# Mutating a minibinder against an MXAN-0049 domain protein

A tryptophan sat in a loop at the binding site of the target, the Immunity MXAN-0049 protein domain-containing protein from Rhodopirellula maiorica. The starting minibinder laid a strand beside it and extended three helices over the neighboring surface. All structures here were computed, and every effect on binding was judged from a modelled interface, without measurement.

Target: MPVISRRLRDFLTQLECKFESFELETSQLVGDESFYFVNLLESLDCFDRQSSMFVERGGFATSISKLRLANIDHKIEPPVYRISKTIPALTAVSDVSSTSIIEQGFTGFSLVKPENWRNPALIT

Starting binder: QTLPGEKGVVVYTPEQTRKIVDGMAQILNEVEGDPSKLSKYFRDEEMTEEDQATFRYKFRVYEANQ

Predicted structure:
Amino acid sequence: MPVISRRLRDFLTQLECKFESFELETSQLVGDESFYFVNLLESLDCFDRQSSMFVERGGFATSISKLRLANIDHKIEPPVYRISKTIPALTAVSDVSSTSIIEQGFTGFSLVKPENWRNPALIT
Amino acid sequence: QTLPGEKGVVVYTPEQTRKIVDGMAQILNEVEGDPSKLSKYFRDEEMTEEDQATFRYKFRVYEANQ
């Protein structure tokens, strides 16, 4: 979620996500909406190297053809967070928060199950 | 796709991806002109080297896909 609407940023605040945001210049973006650069401050090392299929390069999981995530203790899982050391960079939404996010009806993205995620770089 | 109450991975539309690339390009141009502004967007004390590398890598990937 590196560039988002004001409505989505305000909703992340309501979810108590840990993030920083900075308003972008609207001259570069069409319309009357404010957009924000967002830096999610929480990242989890939940990419399951044992069950995923990928190519490792420079400590990162690249060319991911099968994405699997490790189980995360609900007590420590943030509402929205980054998955550490993947290419492409991935953002995850917890099971607890996914209902609230889907109900808001945001456009511009969808949530997919990790096992259904398709790497756009590998689509043939 | 993800049902309510299930963990999800975010997938952006092409339109949102273009907005992301444009926004990241704006930031990168600002920092290139004045590197001291990097700390405005990334707090060095709270950011790992991985976080900074992830930002720069995302920009390259999004730029290449324009």

Each candidate carried binder mutations and was compared with the baseline, the best design up to that point.

## 1. Positions 10, 26 and 27

The mutations were valine 10 to methionine, glutamine 26 to tyrosine and isoleucine 27 to tryptophan. Val10 had contacted target Thr91 and Phe109, Gln26 had grazed Leu24, and Ile27 had met Leu24 and Phe37. Predicted binding was weaker. No reliable pose emerged, so crowding by the larger side chains remained a guess.

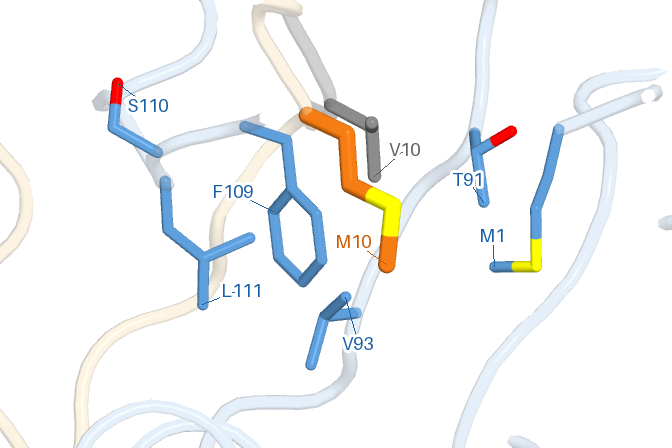
Valine 10 to methionine near target Thr91 and Phe109, with the old side chain gray, the new orange and target residues blue. Only one of the repeated predictions is pictured each time, with dashes for its possible hydrogen bonds; the description keeps to bonds found in a majority of the models.

## 2. Position 9

This candidate changed valine 9 to aspartate. Val9 had paired backbones with target Val112 and rested against Pro114 and Trp117. Predicted affinity fell sharply. The pose was uncertain, but burying a charge among these nonpolar residues was probably costly.

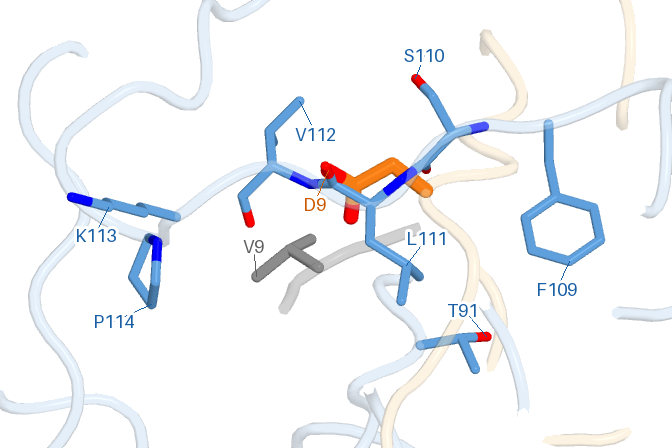
Valine 9 to aspartate, laid onto the earlier pose, with target Val112 and Pro114.

## 3. Positions 19, 26 and 41

Here the mutations were lysine 19 to isoleucine, glutamine 26 to arginine and tyrosine 41 to glutamine. Lys19 had touched target Phe35, Gln26 had brushed Leu24, and Tyr41 had met Phe22 and Phe37. The result was weaker predicted binding, with no dependable pose. Removing an aromatic ring from two phenylalanines was one plausible cause.

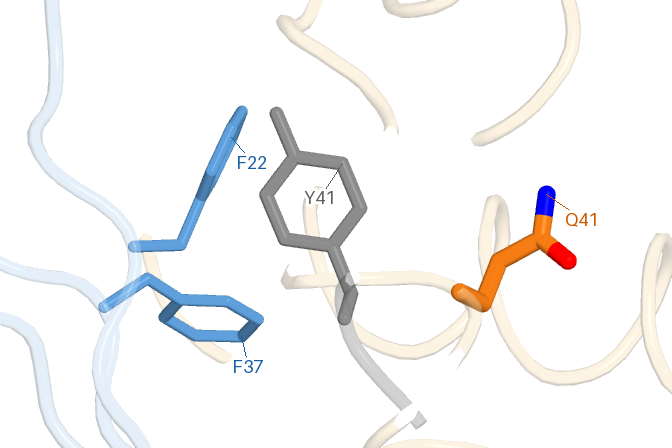
Tyrosine 41 to glutamine, with target Phe22 and Phe37.

## 4. Positions 2, 10 and 11

The candidate combined threonine 2 to tryptophan, valine 10 to glutamine and valine 11 to tyrosine. These residues had formed backbone hydrogen bonds with target Leu111, Thr91 and Ser110, respectively. Predicted binding was much weaker, and the binder could not be placed reliably. Added bulk or polarity may have disturbed the strand pairing.

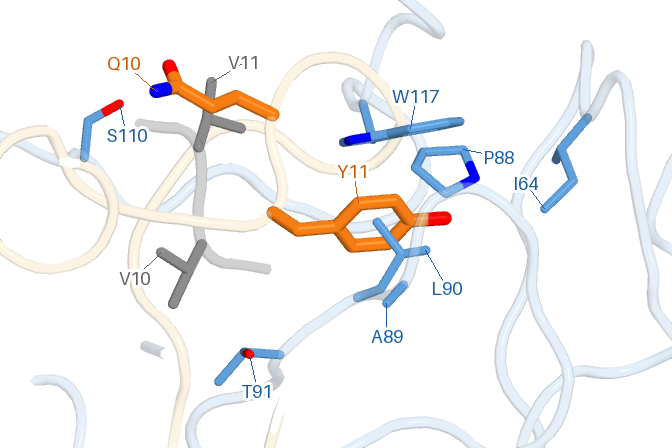
Valine 11 to tyrosine and valine 10 to glutamine, laid onto the earlier pose, with target Thr91, Ser110 and Trp117.

## 5. Position 1

The single mutation was glutamine 1 to asparagine. Gln1 had only skimmed target Leu111, Val112 and Lys113. Predicted affinity held steady. Asn1 remained similarly peripheral, so shortening the amide probably mattered little, and the baseline stayed.

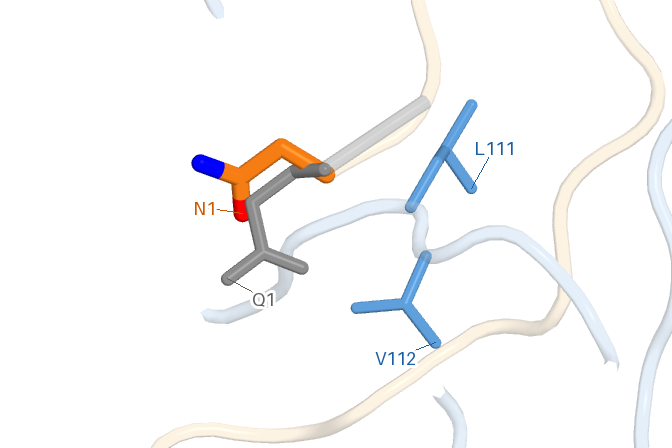
Glutamine 1 to asparagine, with target Leu111 and Val112.

## 6. Positions 8, 50 and 51

The mutations were glycine 8 to alanine, glutamate 50 to phenylalanine and aspartate 51 to asparagine. Gly8 had paired with target Val93, Glu50 had grazed Phe60 and Lys85, and Asp51 had grazed Arg82. Predicted binding was essentially unchanged, and none was kept. Ala8 preserved the pairing and reached target Leu111, suggesting room for a methyl group. Phe50 and Asn51 made no lasting contact.

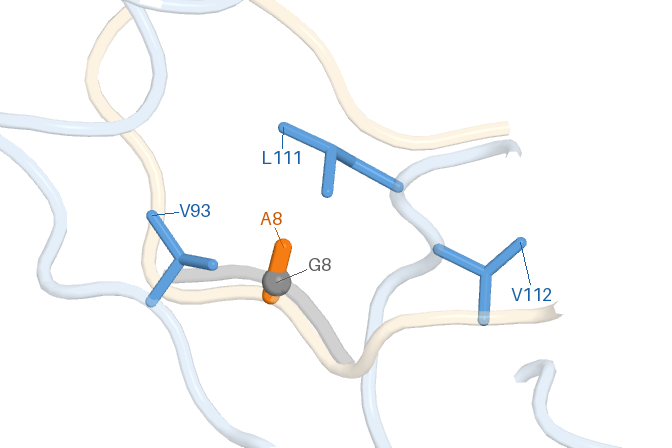
Glycine 8 to alanine, with target Val93 and Leu111.

## 7. Position 9

Next came valine 9 to methionine, at the residue facing target Pro114 and Trp117. Predicted affinity stayed level, leaving valine in the baseline. Met9 additionally reached target Leu67, Leu90 and Ala92, so the pocket apparently accepted a flexible nonpolar chain. Contacts lost by binder Ile27, Phe55 and Lys58 may have offset any benefit.

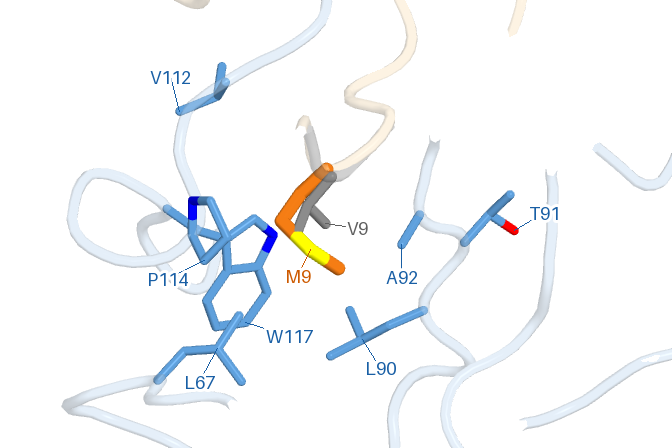
Valine 9 to methionine, with target Leu67, Leu90, Ala92 and Trp117.

## 8. Positions 9 and 13

This candidate paired valine 9 to alanine with threonine 13 to arginine. Val9 had contacted target Pro114 and Trp117, while Thr13 had hydrogen-bonded to the Gly108 backbone. Predicted affinity fell, and no trustworthy pose was found. Alanine may have underfilled the pocket, or arginine may have disrupted the bonding just beyond the strand.

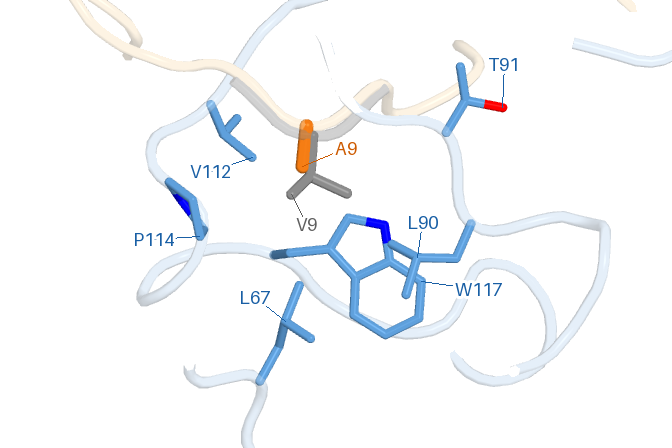
Valine 9 to alanine, with target Pro114 and Trp117.

## 9. Positions 22 and 58

The mutations were aspartate 22 to glutamate and lysine 58 to phenylalanine. Asp22 had brushed target Leu29, and Lys58 had lain against Ala89. Predicted binding was much stronger, and this became the baseline.

Phe58 met target Pro2, while Glu22 had no persistent partner. Binder Glu50 gained a salt bridge to target Arg82, Ala53 reached Ile87, and Tyr57 moved from Ile87 to Pro88. A nonpolar ring may have helped reseat the third helix, although neither mutation was tested alone.

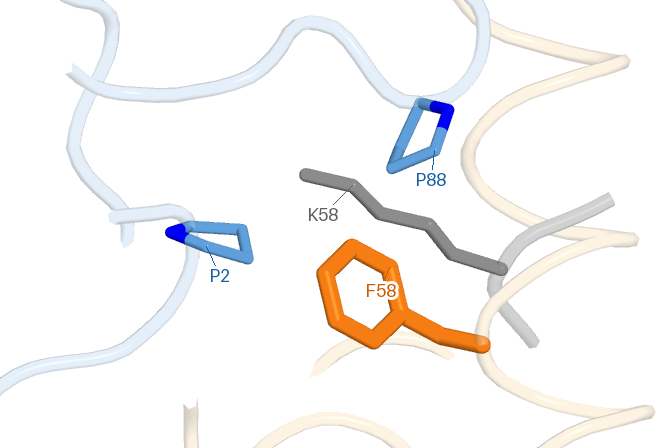
Lysine 58 to phenylalanine, with the old binder laid onto the new pose, near target Pro2 and Pro88.

## 10. Positions 10 and 43

Here valine 10 to asparagine accompanied arginine 43 to lysine. Val10 had contacted target Thr91 and Phe109, and Arg43 had formed a salt bridge with Glu20. Predicted affinity dropped steeply. Asn10 retained its backbone bond to target Thr91 but lost the packing there, and Lys43 scarcely reached Glu20. Binder Tyr12 and Thr13 also lost hydrogen bonds, suggesting that both the strand and the charge pair had loosened.

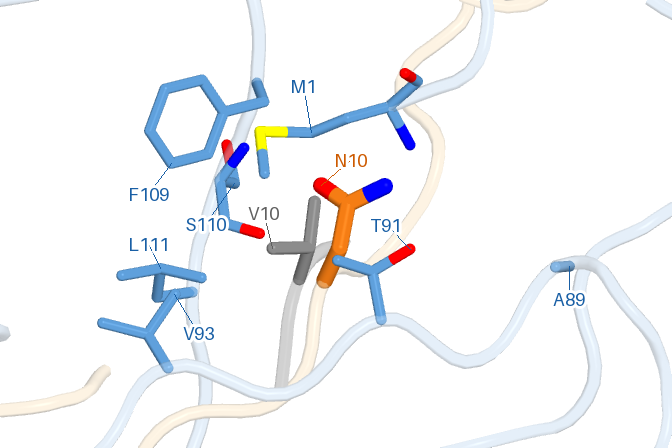
Valine 10 to asparagine, with target Thr91 and Phe109.

## 11. Positions 9 and 41

The candidate carried valine 9 to leucine and tyrosine 41 to histidine. In this baseline Val9 had touched target Leu67, Pro114 and Trp117, and Tyr41 had spanned Phe22 and Phe37. Predicted binding came out far weaker. Leu9 kept those contacts and added target Ala92, whereas His41 lost Phe37. The smaller, more polar ring was the likelier cause, though leucine's shape could have contributed.

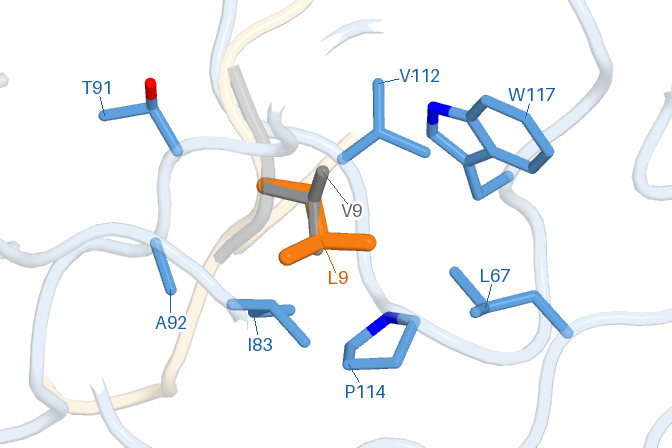
Valine 9 to leucine, with target Leu67, Ala92, Pro114 and Trp117.

## 12. Positions 11, 55 and 57

The mutations were valine 11 to isoleucine, phenylalanine 55 to methionine and tyrosine 57 to aspartate. Val11 had contacted target Val112, Phe55 had met Phe37, and Tyr57 had covered Pro88, Pro120 and Ala121. A large fall in predicted affinity followed. Ile11 added target Trp117, but Met55 lost contact and Asp57 touched only Ile87. The binder's Glu50 salt bridge also vanished. Stripping aromatics from the third helix probably weakened its seating.

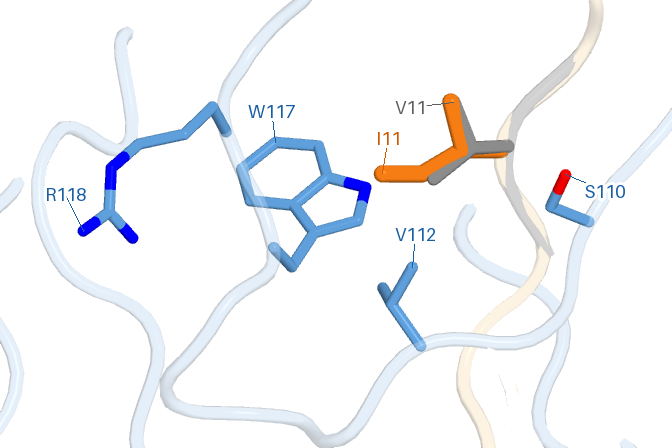
Valine 11 to isoleucine, with target Val112 and Trp117.

## 13. Positions 4 and 57

This candidate combined proline 4 to glutamate with tyrosine 57 to leucine. Pro4 had nestled against target Thr99 and Ile102, and Tyr57 against Pro88, Pro120 and Ala121. Predicted binding weakened greatly. Glu4 merely grazed target Thr99, Leu57 lost Pro120, and binder Arg43 lost its salt bridge. Both original rings probably fitted their nonpolar partners better, but their contributions could not be separated.

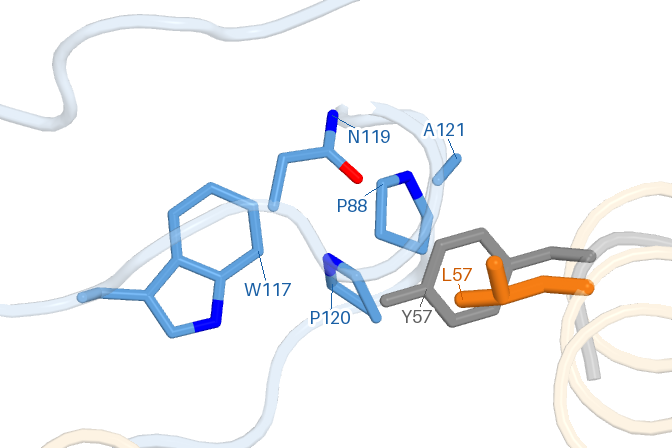
Tyrosine 57 to leucine, with target Pro88, Pro120 and Ala121.

## 14. Position 14

The lone mutation was proline 14 to leucine, at the start of the first helix, where Pro14 had made no consistent target contact. Predicted affinity rose, and leucine entered the baseline. Leu14 reached target Leu122, while binder Val10 gained contact with Met1 and Val11 with Ser110 and Ala121. The leucine pair likely extended the hydrophobic interface beside the strand.

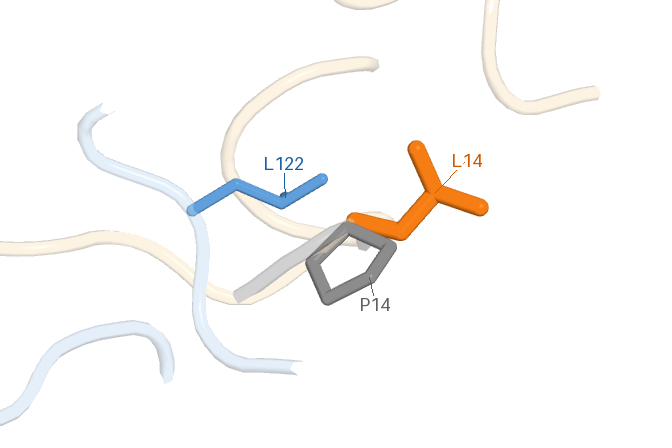
Proline 14 to leucine, with target Leu122.

## 15. Positions 1, 19 and 48

The mutations were glutamine 1 to asparagine, lysine 19 to isoleucine and threonine 48 to tyrosine. Gln1 had skimmed target Leu111 and its neighbors, Lys19 had touched Phe35, and Thr48 had lacked a steady partner. Predicted binding was stronger, and all three were carried forward.

Ile19 contacted target Val30 as well as Phe35, Asn1 stayed peripheral, and Tyr48 found no partner. Binder Glu46 gained a salt bridge to target Lys85. Isoleucine's fit to a nonpolar patch was a plausible explanation, but it was never isolated and had also appeared in candidate 3.

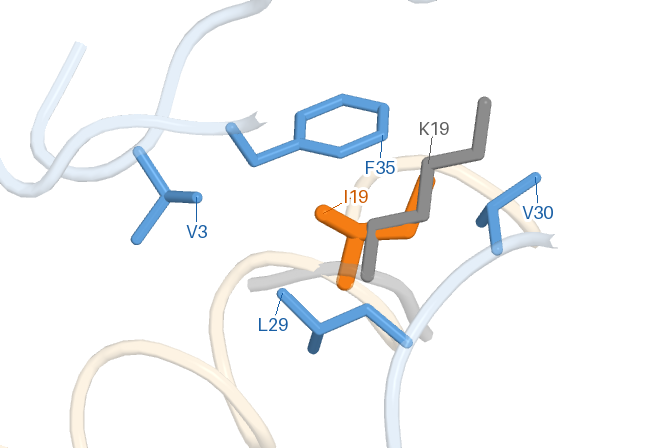
Lysine 19 to isoleucine, with target Val30 and Phe35.

## 16. Positions 1 and 27

Here asparagine 1 to glutamate joined isoleucine 27 to tyrosine. Asn1 had brushed target Ser110 through Lys113, and Ile27 had contacted Leu24 and Phe37. Predicted affinity declined. Tyr27 lost target Leu24, and although Glu1 remained marginal, neighboring binder Thr2 lost hydrogen bonds to Leu111 and Val112. Either an ill-fitting ring or a disturbed terminus could have been responsible.

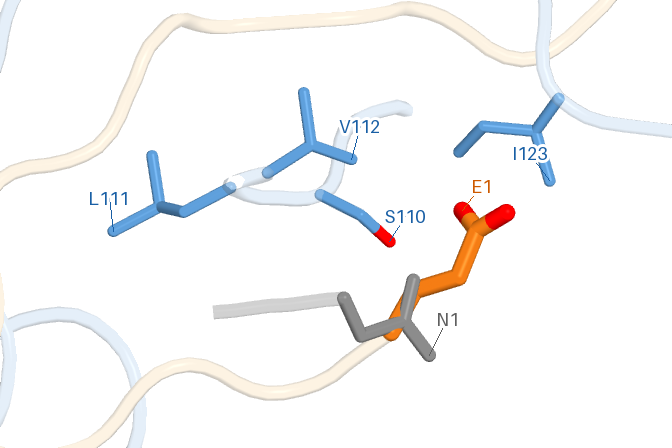
Asparagine 1 to glutamate, with target Ser110, Leu111, Val112 and Ile123.

## 17. Positions 14 and 16

The mutations were leucine 14 to phenylalanine and glutamine 16 to valine. Leu14 had met target Leu122, while Gln16 had touched Gly108 and hydrogen-bonded to the Val3 backbone. Predicted binding was weaker. Phe14 lost contact, and Val16 kept target Gly108 but lacked an amide for the hydrogen bond. Both losses probably counted.

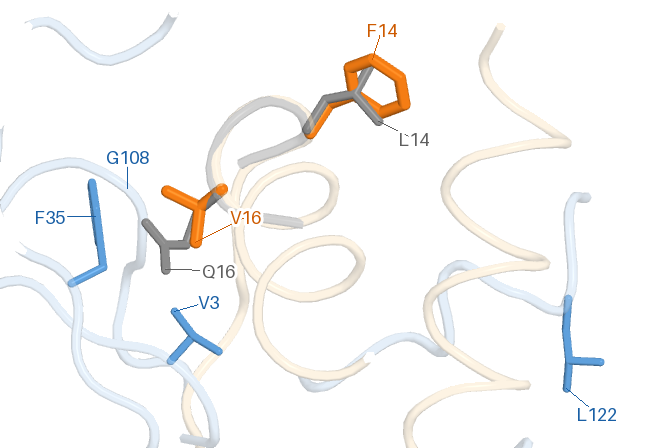
Glutamine 16 to valine and leucine 14 to phenylalanine, with target Val3, Gly108 and Leu122.

## The best design and the target's preferences

Candidate 15 was best overall, with a confidently modelled interface and much stronger predicted binding than the start. It carried Asn1, Leu14, Ile19, Glu22, Tyr48 and Phe58, the last now lying against target Pro88.

Final binder: NTLPGEKGVVVYTLEQTRIIVEGMAQILNEVEGDPSKLSKYFRDEEMYEEDQATFRYFFRVYEANQ

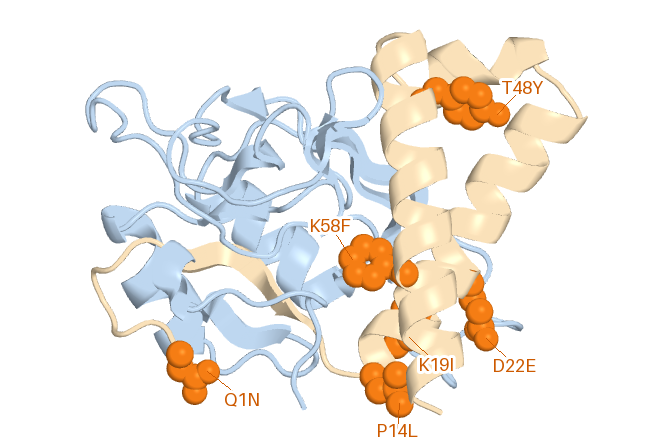
The whole final complex, with the target pale blue, the binder pale orange and side chains differing from the start as orange spheres.

The predictions favored a binder strand at positions 8 to 12, paired with the target backbone around Thr91 and Val112, with valines at 9 to 11. Position 9, facing target Trp117, tolerated methionine but not aspartate. Nearby, they favored binder Pro4 against target Ile102, Leu14 against Leu122, and the Gln16 amide for the Val3 backbone.

Along the helices, the favored design placed aliphatic Ile19 and Ile27 against target Phe35 and Phe37, and aromatic Tyr41 against Phe22 and Phe37. Binder Tyr57 and Phe58 covered target Pro88, and Arg43 paired with Glu20.

The predictions disfavored candidates with polar residues at binder positions 9 or 10, aromatics at 27, or smaller side chains at 41 or 57. Only the mutations at 1, 9 and 14 were tested singly, so the other preferences remained inferences from combined changes.